Engineer: The binder covers a surface made mostly of loops on the Obg domain of the GTPase Obg from Clostridium perfringens.

The target sequence is: MFIDTAKIFVKSGDGGHGSVSFRREKYVPLGGPDGGDGGKGGDVTFVVDPGMTTLLDFKYKRKFVAGRGQDGQGSKCYGRDGENLTIKVPMGTIIRDVETNKVMADLSHRDDTYTICRGGKGGKGNCKFCTPTRQAPTFAEPGMPGEERWVALELKLL

The starting minibinder, 66 residues long, is: QLAIEFKLKDKKEQSDAYYQIWYALKSLGLLDELKIMLQIQIKKDGDFYYVYVMRKDVDPNDVPQQ

Computed backbone of the complex, before any changes:
Amino acid sequence: MFIDTAKIFVKSGDGGHGSVSFRREKYVPLGGPDGGDGGKGGDVTFVVDPGMTTLLDFKYKRKFVAGRGQDGQGSKCYGRDGENLTIKVPMGTIIRDVETNKVMADLSHRDDTYTICRGGKGGKGNCKFCTPTRQAPTFAEPGMPGEERWVALELKLL
Amino acid sequence: QLAIEFKLKDKKEQSDAYYQIWYALKSLGLLDELKIMLQIQIKKDGDFYYVYVMRKDVDPNDVPQQ
Repeated sequence: MFIDTAKIFVKSGDGGHGSVSFRREKYVPLGGPDGGDGGKGGDVTFVVDPGMTTLLDFKYKRKFVAGRGQDGQGSKCYGRDGENLTIKVPMGTIIRDVETNKVMADLSHRDDTYTICRGGKGGKGNCKFCTPTRQAPTFAEPGMPGEERWVALELKLL
Repeated sequence: QLAIEFKLKDKKEQSDAYYQIWYALKSLGLLDELKIMLQIQIKKDGDFYYVYVMRKDVDPNDVPQQ
């Protein structure tokens, strides 16, 4: 039995930051809060490609990073979610976390998928922090960082 | 007190400082596990950008604006 292996770095996208923004209205020195939320960072997902038979491409491209969520903006404009990243692997690929040496997934079937890193949550804009006694919050929630891992891809060859 | 304040000159520095603080606190076990002890909030006041670090049980609305 021959085993083909590759080591790659995967990172999901960071969430975008929530916005601190205030409406600008005629004859009002400081309008109410209107900061929008940041978008979610993109996920990294492994997908079986039945037409793929080797891990050769992973010996040359070893860094996979999904898109960052965009920051929120004024006028309650939500930031766009980051672009998801799909990594195609051969049928029969085992995914192992390098740091822990644990098997994360065994992608043995045509329709198998596995999300290895989830994108970070977007942060809430300042308008989400209003109370009856504080109607103009000057702060917002930052976006959560994504996840990152070194993984070993292992493919059994007969 | 209620929060530790970091004052930054622009949005890029604010974001960079936030990530540095987040990763530092995570490596010390202060952000995750069953005991989420701290939170990080961002603020803008006038021409300046801020990062605040506070206990998780603090309501960000209770942190002084001045």

How do they meet?

Analyst: The structures are computer models, and every effect on binding is predicted from them rather than measured. The binder's first helix lays Tyr18, Tyr19, Trp22 and Tyr23 over target His17 and the loop from Pro142 to Pro145. On the binder's second strand, Ile42 makes a backbone hydrogen bond with target Ala140. In a binder loop, Asn61 rests against target Arg134 and Phe139. Each variant is compared with the parent sequence, the best design so far.

Engineer: How does I42P with K43G look for binding?

Analyst: Very poor; predicted binding deteriorates sharply. Binder Ile42 normally touches target His17 and Ala140 through Pro142, while its neighbour Lys43 meets target Thr138. The variant cannot be placed reliably. Proline lacks a backbone NH and glycine is very flexible, so either could unsettle the strand.

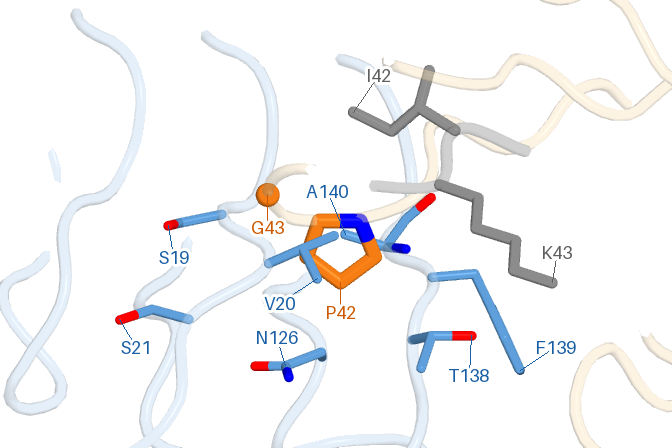
I42P and K43G are overlaid on the parent's pose near target Thr138 and Ala140, with old side chains gray, new ones orange and target residues blue. Throughout, dashed lines are the polar contacts of just the one model drawn; the discussion ignores those that don't recur across predictions.

Engineer: Is weaker binding predicted for K43M with N61L?

Analyst: No, comparable binding is expected. Binder Met43 touches target Thr138 as lysine did. Binder Leu61 still lies against target Arg134 and Phe139, adding contact with Pro137 and a backbone hydrogen bond to Arg134, without evident benefit.

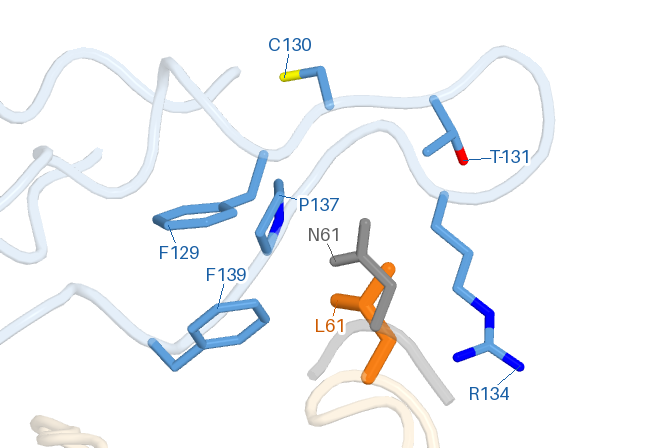
N61L is shown beside target Arg134, Pro137 and Phe139.

Engineer: Is I42P alone something I'd regret ordering?

Analyst: Probably; predicted binding gets much worse. No dependable complex emerges even with binder Lys43 intact. In this arrangement, proline plausibly disrupts the strand's backbone pairing with target Ala140.

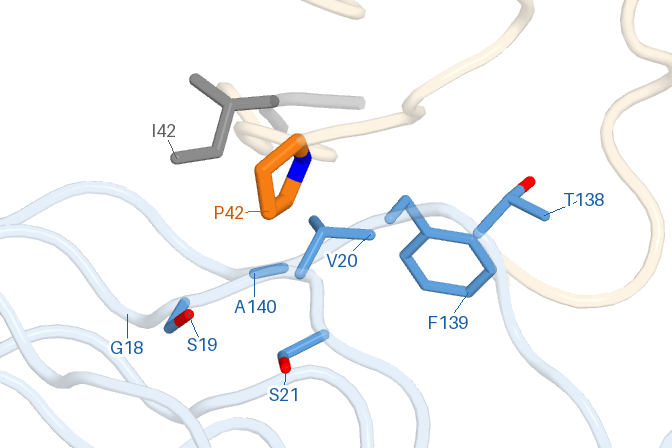
I42P is overlaid on the parent's pose near target Val20 and Ala140.

Engineer: How does I40V look?

Analyst: Poor; modelled binding deteriorates. This binder strand position only grazes target Pro142 with either side chain, and binder Tyr19 even gains a hydrogen bond to the backbone of target Gly15. The contacts don't explain the loss.

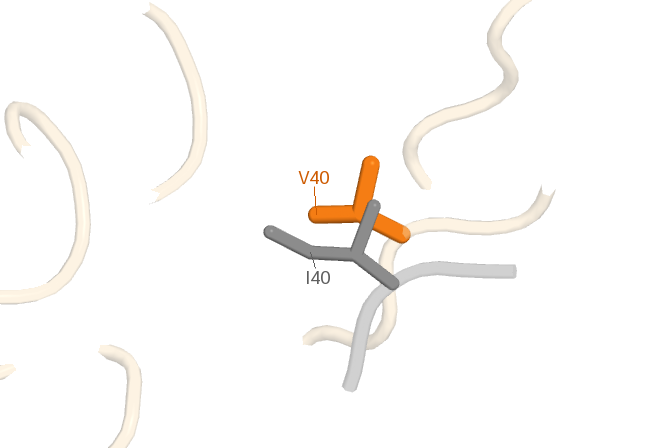
I40V is shown with no target residue close enough to draw.

Engineer: Should I expect N61S to bind less well than the parent sequence?

Analyst: No, similar binding is expected. Binder Ser61 gives up contact with target Phe139 but stays against Arg134 and hydrogen-bonds to it, perhaps an even trade.

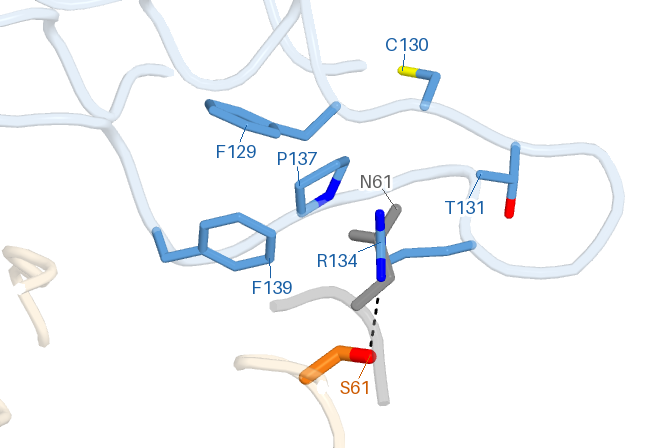
N61S is shown near target Arg134 and Phe139.

Engineer: Would I regret ordering I40V together with I42P?

Analyst: Probably; computed binding is far worse. The strand that paired with target Ala140 has no trustworthy placement, which fits with each swap being unfavorable alone.

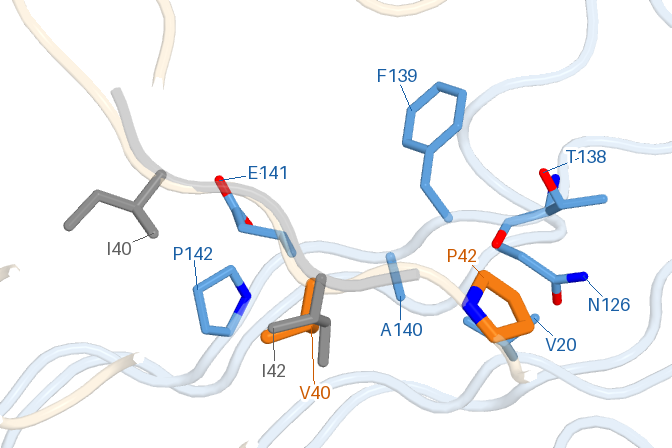
I40V and I42P are overlaid on the parent's pose near target Ala140 and Pro142.

Engineer: How does W22P look for binding?

Analyst: Very poor; predicted binding falls steeply. Binder Trp22 covers target Met144 and Pro145, and the variant has no convincing bound arrangement. Proline removes that broad ring and probably distorts the helix too.

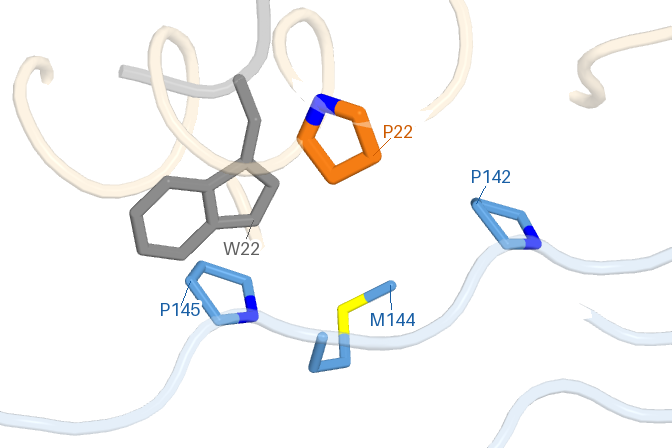
W22P is shown beside target Met144 and Pro145.

Engineer: Would weaker binding be expected from Y18I with I42V?

Analyst: Yes, weaker binding is predicted. Binder Ile18 still touches target His17 and Pro142 but loses tyrosine's packing and hydrogen bond with Gly143. Binder Val42 keeps the backbone bond to target Ala140 but no longer reaches His17 or Glu141. Binder Tyr19 also leaves target His17, although binder Ile40 gains contact with target Pro142. Either smaller side chain could be responsible.

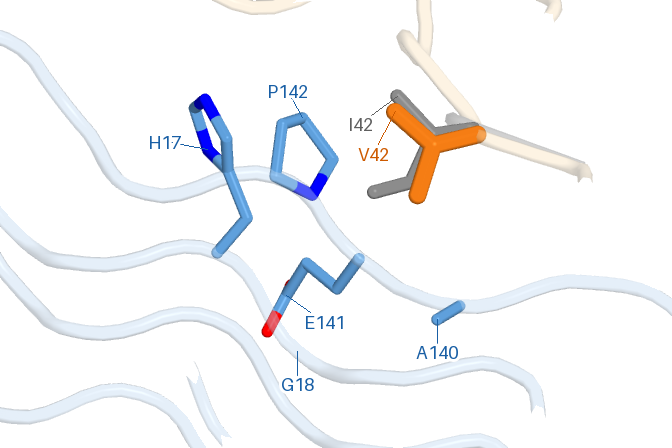
I42V is shown near target His17, Ala140 and Glu141.

Engineer: Is Y18H with N61I an order I'd regret?

Analyst: Probably; modelled binding gets much worse, with no reliable complex to inspect. Since binder position 61 tolerates leucine and serine, I suspect the loss of binder Tyr18 against target Gly143, but neither swap is isolated.

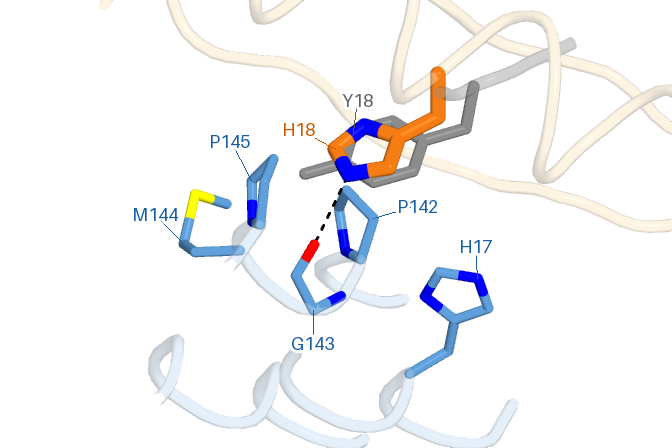
Y18H is shown beside target His17, Pro142 and Gly143.

Engineer: How does Q41K with I42R look?

Analyst: Very poor; computed binding drops heavily. Binder Gln41 only skims target Phe139 through Pro142, whereas binder Ile42 fits against that loop. The variant's placement is uncertain; two long, positive side chains may suit this partly nonpolar patch badly.

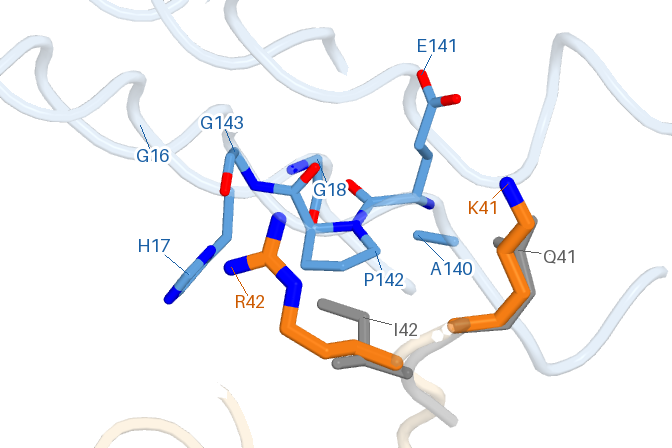
Q41K and I42R are overlaid on the parent's pose near target His17, Glu141 and Pro142.

Engineer: Would W22K with Q65T be expected to bind less well?

Analyst: Yes, much weaker binding is expected, and no clear complex forms in the model. Gln65, in the binder's tail, has no lasting target contact, so the likelier cause is replacing the ring over target Met144 and Pro145 with a charged chain.

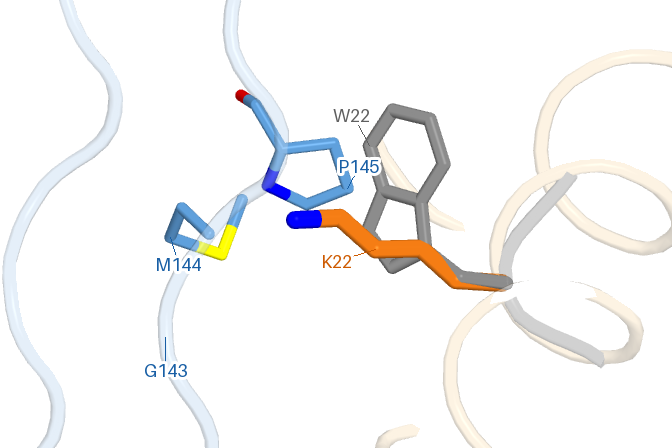
W22K is overlaid on the parent's pose near target Met144 and Pro145.

Engineer: Would I regret ordering I42P with N61E?

Analyst: Probably; predicted binding gets worse, though less severely than with I42P alone. Binder Pro42 loses isoleucine's contacts and lies against target Val20. Binder Glu61 keeps asparagine's packing and adds a salt bridge to target Arg134 and hydrogen bonds to Thr138, which may soften the loss. Binder Tyr19 and Tyr23 gain hydrogen bonds too, while binder Lys11 loses packing against target Asp71.

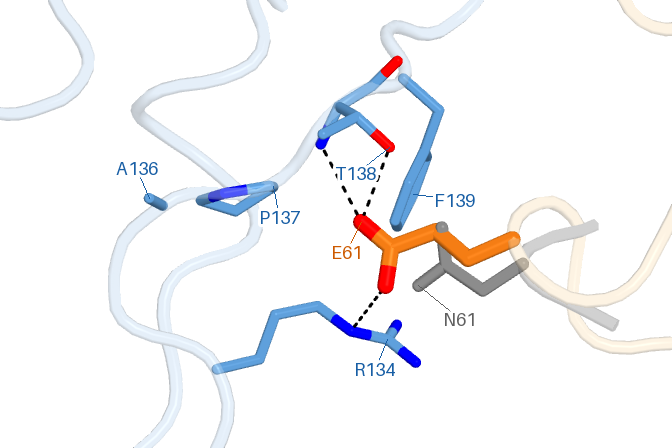
N61E is shown near target Arg134 and Thr138, with the old binder laid onto the new pose.

Engineer: How does Q39A look for binding?

Analyst: Promising: predicted binding improves, and this variant becomes the parent sequence. On the binder strand, Gln39 had no steady contact, and Ala39 only brushes target Ala140 and Pro142. But the binder shifts. Its Ile40 takes over from Ile42 both the contact with target His17 and the backbone bond to Ala140. Binder Met37 reaches target Phe129, while binder Lys11 loses packing against target Asp71. The small side chain may help by letting the strand change register, meaning which residues pair across the interface.

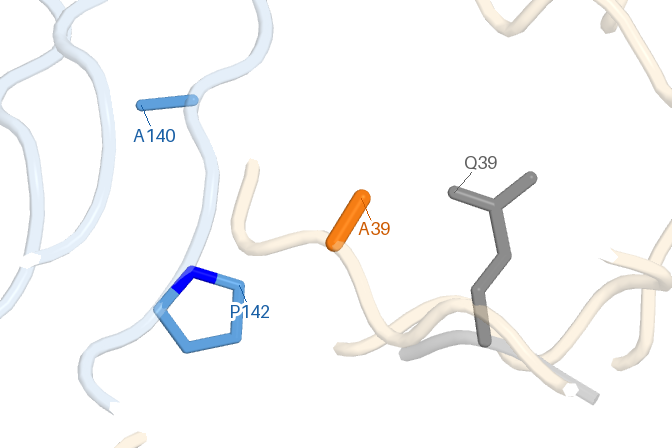
Q39A is shown near target Ala140 and Pro142, with the old binder laid onto the new pose.

Engineer: On this parent sequence, is I40V expected to bind less well?

Analyst: Yes, far weaker binding is predicted. Binder Val40 keeps the backbone bond to target Ala140 but loses isoleucine's packing against His17 and Pro142. The binder moves, and its Asn61 trades a hydrogen bond to target Arg134 for one to Thr138. Valine, one carbon smaller, may underfill this site.

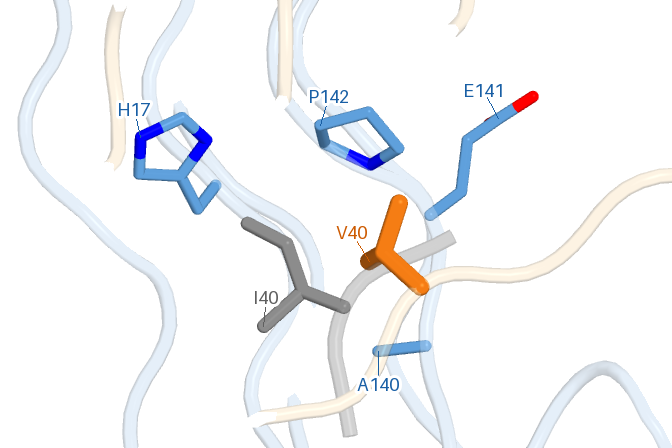
I40V is shown beside target His17, Ala140 and Pro142.

Engineer: Is W22Y with I42P something I'd regret ordering?

Analyst: No, predicted binding improves greatly, and both swaps join Q39A in the parent sequence. Binder Tyr22 covers target Met144 and Pro145 as tryptophan did. Binder position 42 goes from resting on target Val20 to skimming target Phe22 and Thr138. The register changes again: binder Leu38 replaces Ile40 against target His17 and Ala140, and binder Met37 gains target Phe139. Proline is plausibly acceptable because position 42 no longer supplies the Ala140 pairing. Neither swap can take the credit alone.

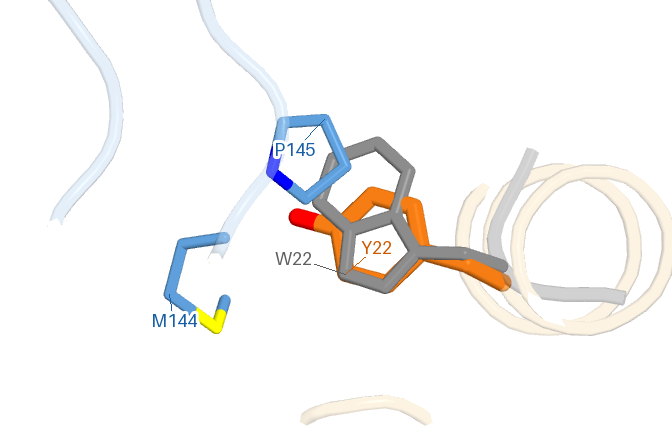
W22Y is shown beside target Met144 and Pro145.

Engineer: How does Y22W with I40V look?

Analyst: Very poor; modelled binding deteriorates sharply. In the parent sequence, binder Tyr22 covers target Met144 and Pro145, while binder Ile40 touches target Val20 and pairs with the backbone of Thr138. The variant has no credible placement. Valine's earlier losses make it a suspect, but tryptophan may contribute.

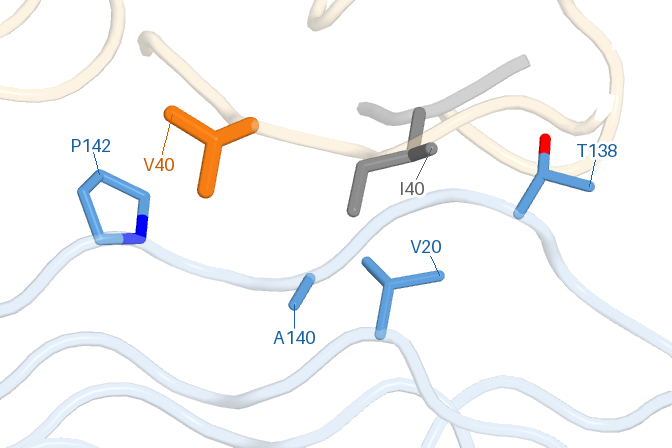
I40V is overlaid on the parent's pose near target Val20 and Thr138.

Engineer: Which design comes out best overall?

Analyst: The one carrying W22Y, Q39A and I42P. Its interface is modelled with confidence, and its predicted binding is far better than the starting design's.

Its sequence is: QLAIEFKLKDKKEQSDAYYQIYYALKSLGLLDELKIMLAIQPKKDGDFYYVYVMRKDVDPNDVPQQ

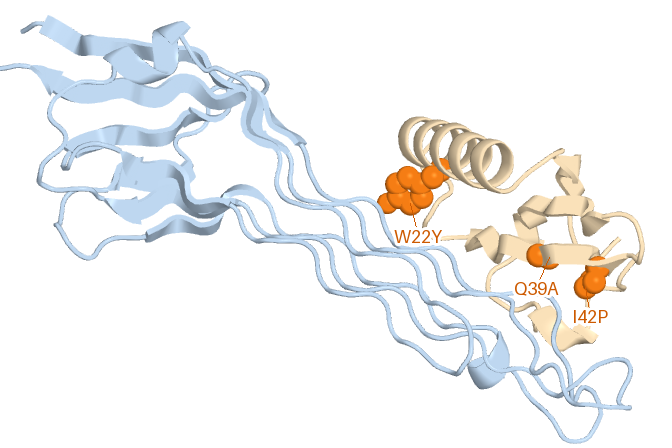
The final complex shows the target in pale blue and the binder in pale orange, with the W22Y, Q39A and I42P side chains as orange spheres.

Engineer: So what does this target want from a binder?

Analyst: The predictions favor an aromatic helix face beside a strand that pairs with the target's backbone. On the helix, that means binder Tyr18 at target Pro142 and Gly143, binder Tyr19 at target His17, and binder Tyr22 and Tyr23 around target Pro145. On the strand, they favor sizeable nonpolar side chains: binder Met37 against target Phe129 and Phe139, binder Leu38 paired with target Ala140, and binder Ile40 paired with target Thr138, with a small alanine at binder position 39. Binder position 61, near target Arg134, is more forgiving.

They disfavor valine at binder position 40, and variants that remove the ring at 22 or the tyrosine at 18. Proline at 42 is best avoided while that residue supplies the backbone bond to target Ala140, so check the strand's register before judging a swap.